The starting design is a nanobody that sits against a patch of helices and loops on an antibiotic biosynthesis monooxygenase from a Chloroflexota bacterium. Its structures are model-generated, and every binding effect is computed from them rather than measured.

Target: MAAQIVRVWGGFGTNDGVDRYCLEHFSNSVLPHLRSIDGFVEVKVMTRQSLGETEVVVATTWDSIESVKAFAGDDYEKAVVEPIVGQLLSRFDDRVAHFRVAVAASRAAT

Starting design: QVQLQESGGGLVQAGGSLRLSCAASGSTVSKLDRGWYRQAPGKEREQVAGIYTSGFIYYADSVKGRFTISRDNDTVYLQMNSLKPEDTAVYYCAAGRYLSANGDSPNTYWGQGTQVTVSS

Co-folded model of the target and the binder:
Amino acid sequence: MAAQIVRVWGGFGTNDGVDRYCLEHFSNSVLPHLRSIDGFVEVKVMTRQSLGETEVVVATTWDSIESVKAFAGDDYEKAVVEPIVGQLLSRFDDRVAHFRVAVAASRAAT
Amino acid sequence: QVQLQESGGGLVQAGGSLRLSCAASGSTVSKLDRGWYRQAPGKEREQVAGIYTSGFIYYADSVKGRFTISRDNDTVYLQMNSLKPEDTAVYYCAAGRYLSANGDSPNTYWGQGTQVTVSS
Repeated sequence: MAAQIVRVWGGFGTNDGVDRYCLEHFSNSVLPHLRSIDGFVEVKVMTRQSLGETEVVVATTWDSIESVKAFAGDDYEKAVVEPIVGQLLSRFDDRVAHFRVAVAASRAAT
Repeated sequence: QVQLQESGGGLVQAGGSLRLSCAASGSTVSKLDRGWYRQAPGKEREQVAGIYTSGFIYYADSVKGRFTISRDNDTVYLQMNSLKPEDTAVYYCAAGRYLSANGDSPNTYWGQGTQVTVSS
């Protein structure tokens, strides 16, 4: 079985812009779209303070690169964002990094 | 399962106006974001306007103040005022759950396009 793929995208903005990205835009538009795609596995949306602004990172996990292409098209390293992102974040990735999962572990099921 | 049909394109002199219409039919069209894209010869397709189910409305910088997108049920309009020769392109209406800035999402429905030509 082929290894899962993690697609990592990020950007920067004010606290308010990033909060609206995560709590409004991501939850209402991005997440339902991701859930509609076969091979989407999970997502973590992560934030931190970085030099006077707030960073956001979106890490999506996929069953395969073909599943990523169902989201992003054949040029899958190109970011696929809705235009509202330009109003919420001051800058963000135009290209998206992809990683093959080499090791994954979680705490044991109880 | 979604069908889109543009109308209202044509030839117009610079400074003139046109109104494009996009009729939509099919299941769940009311739940989709709607937008207008254009492609000029030798250029990449670009989104000129979008009307999102969230209530967000998008305009490209090149058309702000001149173009207005609106929606009446399943029909979406693009009012184009103060047209310039650089607005000459094939205009496409689009619908989808996730309308991206370049129309790169594979899950986008497209119309066949309508030519807009702005003469100087």

Residues are numbered sequentially along each chain, not by an antibody scheme. In the binder's CDR2, Tyr52, Phe56 and Tyr58 gather around target Pro83. In CDR3, Tyr98 lies against target Val30, His33, Val80 and Glu82, while Ala101, Asp104, Pro106 and Asn107 make further contacts. Asp33 of CDR1 sits near the like charge of target Glu82. Each round changes the parent, the best design so far.

Problem: What happens when CDR2 takes Phe56→Ile and Tyr58→Ile together?

Solution: The variant is predicted to bind far worse, and the model cannot place it reliably. In the parent, Phe56 covers target Pro83, Ile84 and Gln87, and Tyr58 also meets Pro83. Aromatic faces suit a proline ring, so greasiness alone may be insufficient, though neither change can be blamed separately.

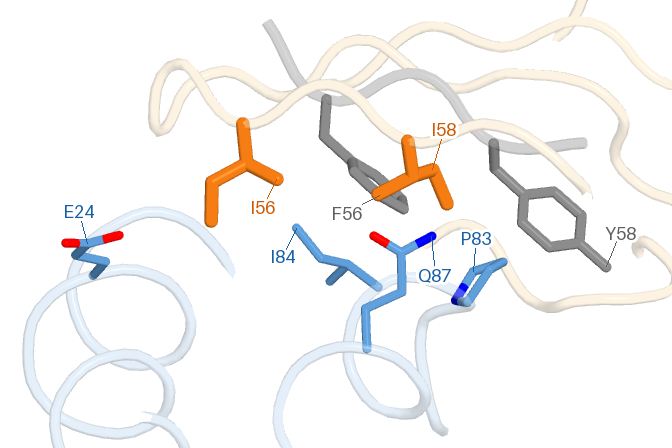
Phe56→Ile and Tyr58→Ile near target Pro83, Ile84 and Gln87, with old side chains gray, new ones orange and target residues blue. Throughout, dashed lines are the polar contacts of just the one model drawn; the discussion ignores those that don't recur across predictions.

Problem: What does Leu99→Gly do in CDR3?

Solution: The predicted effect is strongly negative, with no dependable pose. Leu99 only grazes target Glu82 and Pro83, so lost contact explains little. Glycine may make the loop too flexible.

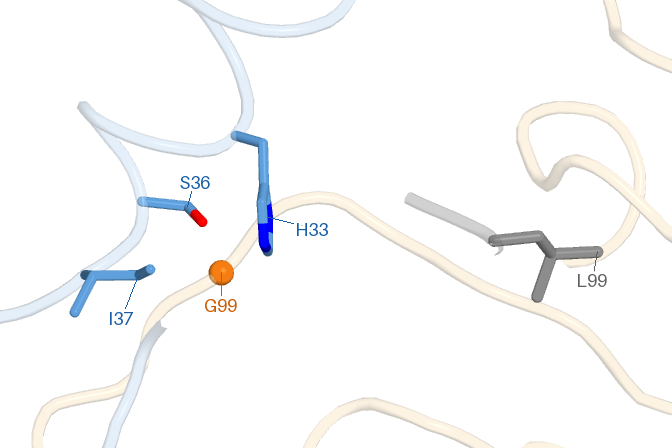
Leu99→Gly, overlaid on the parent's pose, with target His33, Ser36 and Ile37.

Problem: How does Asn107→Trp fare in the same loop?

Solution: By the model, this variant is much less likely to bind. Asn107 rests against target His33, whereas the tryptophan variant finds no convincing position. A large indole may not fit where the small amide does.

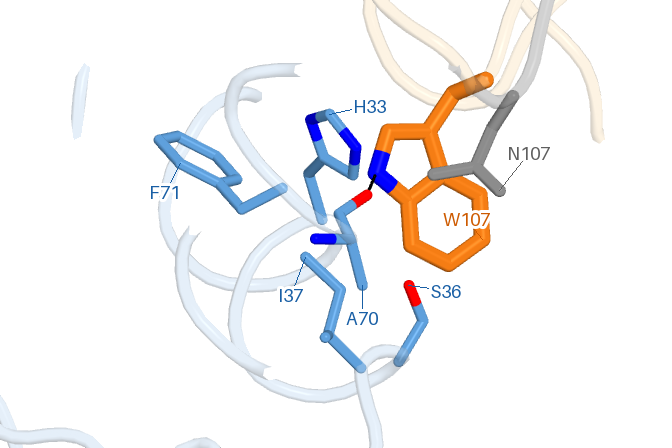
Asn107→Trp with target His33, Ile37, Ala70 and Phe71.

Problem: What follows from Tyr52→Arg in CDR2?

Solution: Predicted binding is far worse, and the placement becomes uncertain. Tyr52 lies against target Glu82 and Pro83. Arginine could in principle pair with the glutamate, but the ring against the proline seems to matter more.

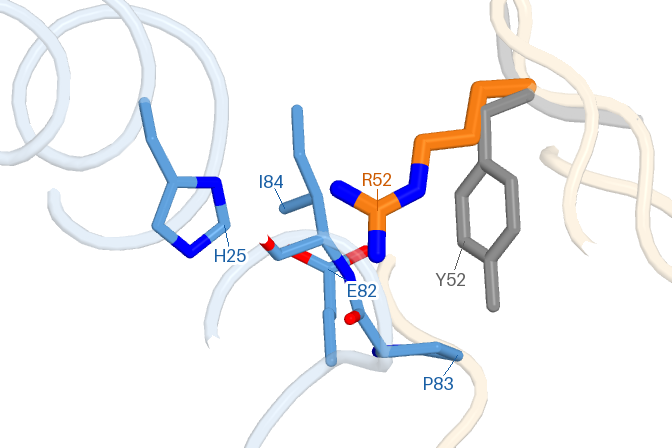
Tyr52→Arg, overlaid on the parent's pose, with target Glu82, Pro83 and Ile84.

Problem: And Asp104→Gln, in CDR3?

Solution: This design is predicted to bind better and becomes the parent. Asp104's salt bridge with target Lys78 gives way to glutamine lying against that lysine, and binder Pro106 gains contact with target Gly73. Exposed salt bridges often contribute little, and the longer, neutral side chain may let the loop settle more closely.

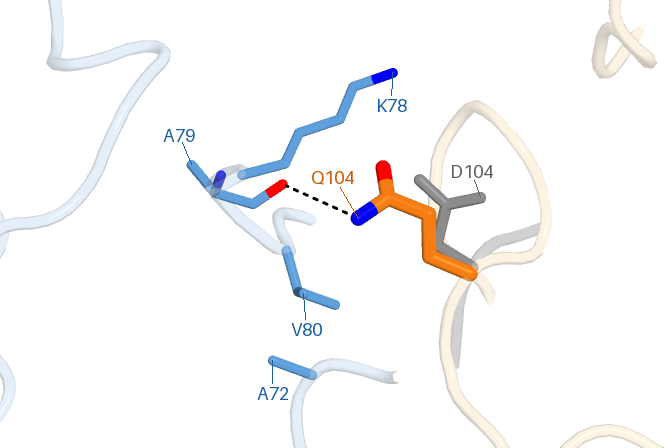
Asp104→Gln with target Ala72, Lys78, Ala79 and Val80.

Problem: With Gln104 in place, what do Tyr98→Phe and Asn102→Thr do?

Solution: The predicted effect is negative, so the parent stays. Phe98 keeps the tyrosine's neighbours and adds target Val81, but loses the hydrogen bond to the backbone of target Val80. Position 102 just brushes target Lys78 either way. Elsewhere, binder Gln104, Pro106 and Asn107 lose contact with target Lys78, Gly73 and His33, respectively, suggesting a loop shift that either change could cause.

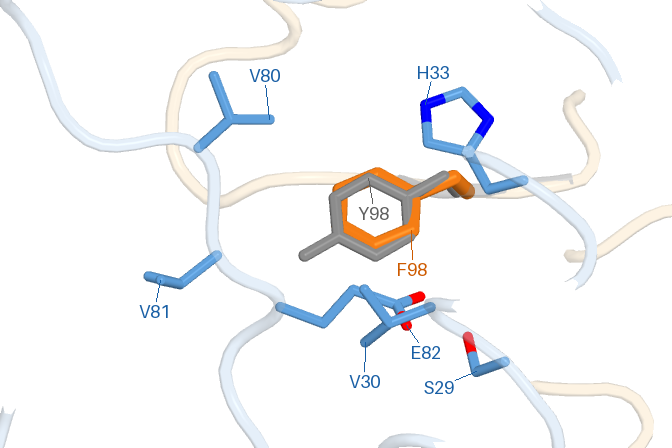
Tyr98→Phe with target Val30, His33, Val80, Val81 and Glu82.

Problem: How does the design respond to Asn107→Gly?

Solution: It is predicted to bind much worse and has no trustworthy pose. In this parent, Asn107 touches target His33 and hydrogen-bonds to the backbone of target Ala70. Glycine has no side chain for either job. Taken with the tryptophan result, this suggests a need for modest size and polarity.

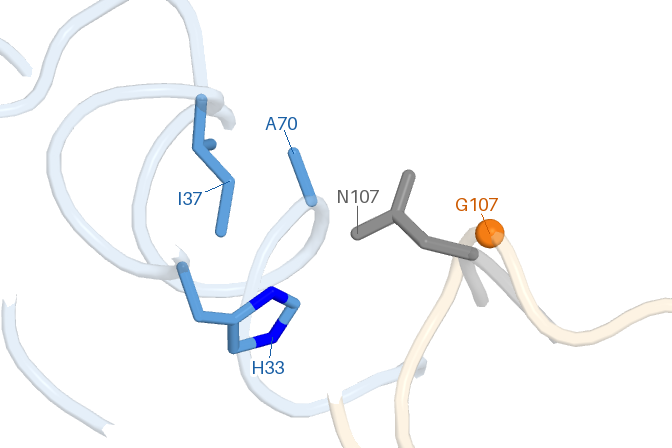
Asn107→Gly with target His33, Ile37 and Ala70.

Problem: What comes of pairing Phe56→Val with Tyr98→Val?

Solution: The pair makes binding far less likely, by the model, which cannot settle on a placement. Phe56 spans target Pro83, Ile84 and Gln87, while Tyr98 reaches target Val30, His33, Val80 and Glu82. Short valines probably cannot cover those surfaces, although the two losses cannot be separated.

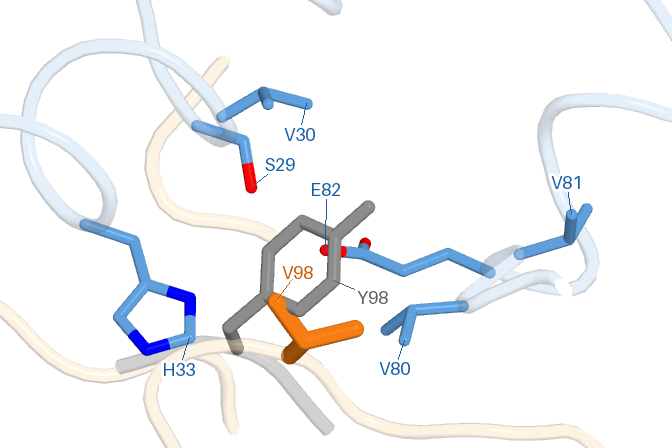
Tyr98→Val with target Val30, His33, Val80 and Glu82.

Problem: Suppose Tyr98→Phe comes with Ser100→Asp?

Solution: The predicted effect is positive, and both changes carry forward. Phe98 again gives up the hydrogen bond to target Val80 and adds contact with target Val81. Ser100 only skims those valines, whereas Asp100 sits against Val80. Since Phe98 also appears in a losing pair, its partner evidently matters, but neither change is tested alone.

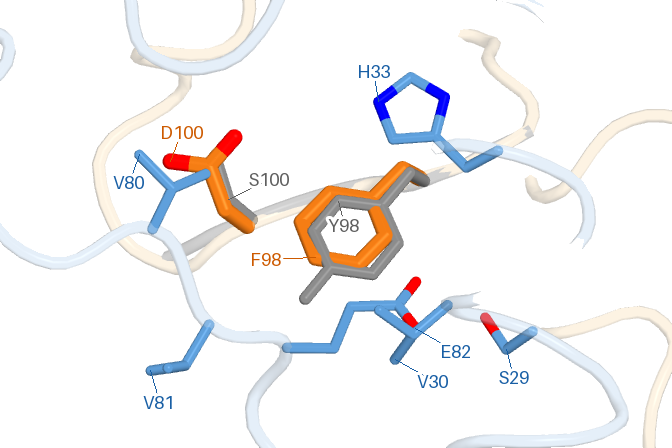
Tyr98→Phe and Ser100→Asp with target Val30, His33, Val80, Val81 and Glu82.

Problem: What is the effect of Phe98→Glu on this new parent?

Solution: The variant is predicted to bind far worse, without a reliable pose. Phe98 nestles among target Val30, His33, Val80, Val81 and Glu82. Glutamate would put a charge among valines and beside another acid, a likely mismatch for a site that accepts aromatic rings.

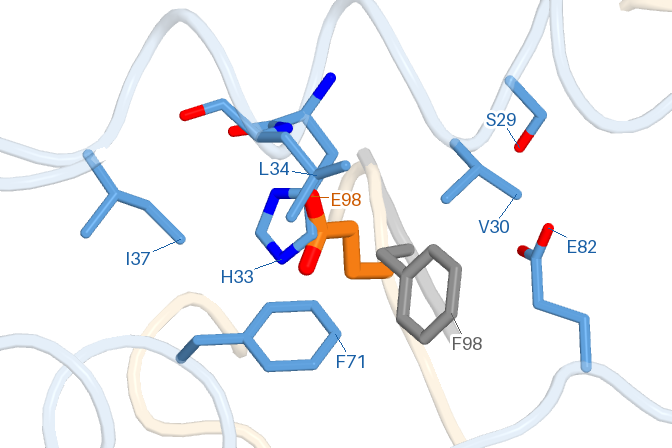
Phe98→Glu, overlaid on the parent's pose, with target Val30, His33 and Glu82.

Problem: How do Tyr58→Arg in CDR2 and Ser105→Asn in CDR3 fare together?

Solution: Their predicted effect is strongly negative, and the binder's position is left in doubt. Tyr58 leans on target Pro83, while Ser105 scarcely reaches target His33 and Phe71. Losing the ring, crowding the serine's space, or both could be responsible.

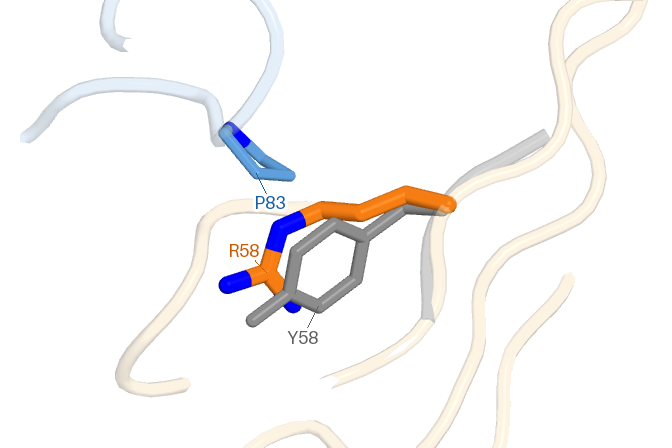
Tyr58→Arg, overlaid on the parent's pose, with target Pro83.

Problem: What if Tyr52→Arg is combined with Leu99→Thr?

Solution: The model makes this variant much less likely to bind and gives it no firm placement. In this parent, Tyr52 contacts target Pro83, and Leu99's backbone hydrogen-bonds to target Glu82. Arg52 alone is very unfavorable in an earlier parent and may suffice here, leaving threonine's share unknown.

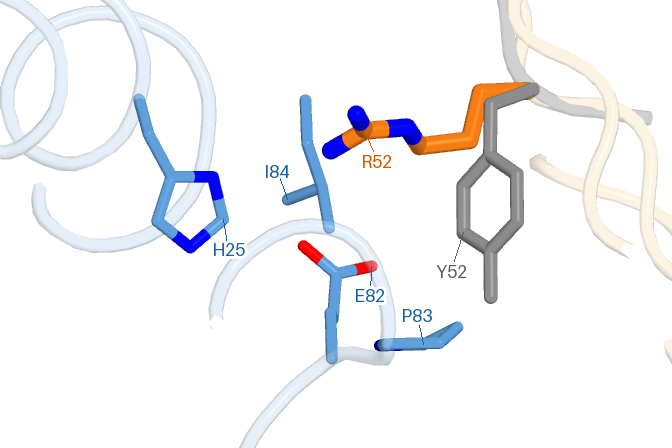
Tyr52→Arg, overlaid on the parent's pose, with target Glu82, Pro83 and Ile84.

Problem: What about Leu99→Arg by itself?

Solution: Binding is predicted to be far worse, with no credible pose. Leu99's bond to target Glu82 uses its backbone, which arginine also has, so the contacts do not explain the drop. As glycine also fares badly, leucine may help hold the loop's shape.

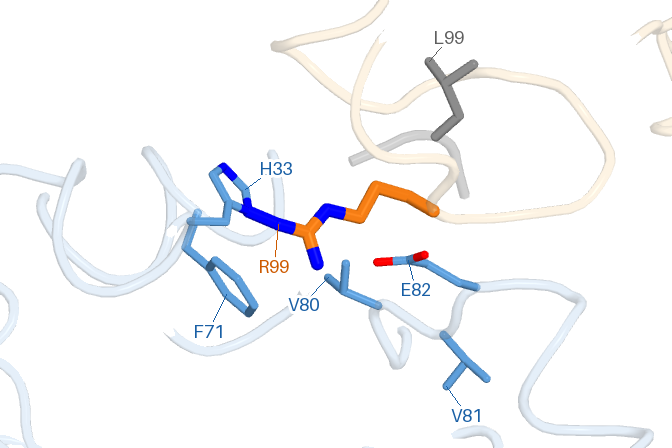
Leu99→Arg with target His33, Phe71, Val80, Val81 and Glu82.

Problem: One position along, what does Asp100→Tyr do?

Solution: It has a large negative predicted effect, and the model cannot seat the binder with confidence. Asp100 lies against target Val80. A ring might seem a natural partner for valine, but serine and aspartate are both accommodated here, which suggests limited room.

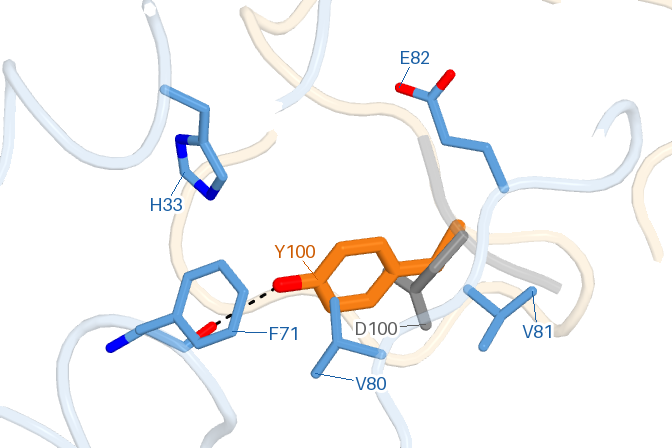
Asp100→Tyr with target Val80, Val81 and Glu82.

Problem: How does Ser105→Phe turn out?

Solution: This variant is predicted to bind much worse, and its pose is unresolved. Ser105 makes only glancing contact with target His33 and Phe71. Phenylalanine might stack with those rings given space, but more probably crowds them or distorts the loop.

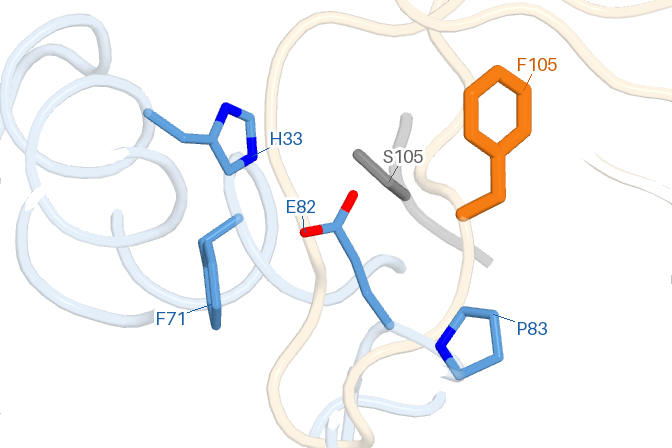
Ser105→Phe, overlaid on the parent's pose, with target His33 and Phe71.

Problem: What happens with Ala101→Met in CDR3?

Solution: The design is more likely to bind, by the model, and the change is kept. Met101 preserves alanine's backbone-to-backbone hydrogen bond with target Val81 and also reaches target Pro83, although binder Phe98 loses its contact with Val81. The flexible, nonpolar side chain probably helps by covering more of the proline.

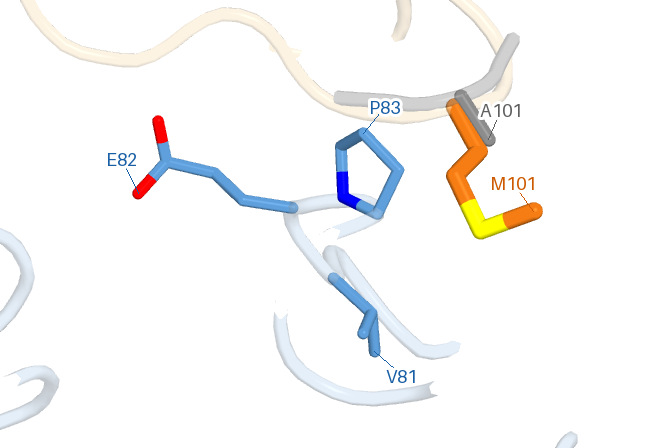
Ala101→Met with target Val81, Glu82 and Pro83.

This is the best design overall, carrying Tyr98→Phe, Ser100→Asp, Ala101→Met and Asp104→Gln. It is predicted to bind far better than the start, with a confidently modelled interface.

Final design: QVQLQESGGGLVQAGGSLRLSCAASGSTVSKLDRGWYRQAPGKEREQVAGIYTSGFIYYADSVKGRFTISRDNDTVYLQMNSLKPEDTAVYYCAAGRFLDMNGQSPNTYWGQGTQVTVSS

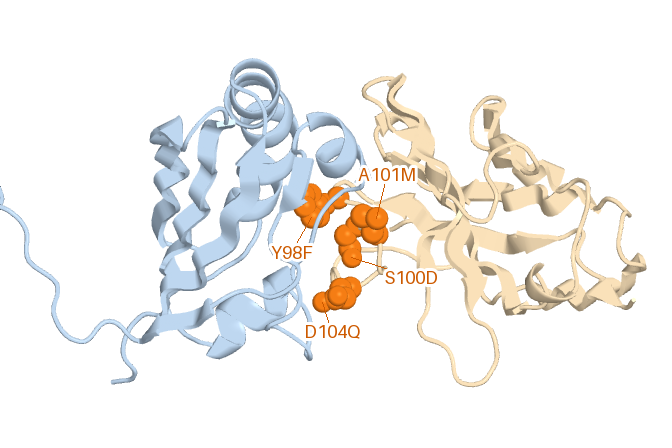
The final complex, with the target pale blue, the binder pale orange and side chains that differ from the start as orange spheres.

The predictions favor surrounding target Pro83 with aromatic rings at binder positions 52, 56 and 58 and methionine at 101. They favor another ring at 98, against target Val30, His33, Val80 and Glu82, and a small residue at 100, with aspartate accompanying Phe98. The backbones of binder Leu99 and Met101 hydrogen-bond to target Glu82 and Val81.

At 104, neutral glutamine is preferred to aspartate. In the final model it lies along target Lys78 and hydrogen-bonds to the backbones of target Ala72 and Asp75, while Glu44 of the binder's framework forms a salt bridge with that lysine. Binder Pro106 covers target Ala70, Phe71 and Gly73, and Asn107 supplies a modest polar side chain beside target His33.

The predictions argue against trading the interface rings for branched or charged side chains, replacing Leu99, putting glycine at 107, or adding bulky rings at 100, 105 or 107.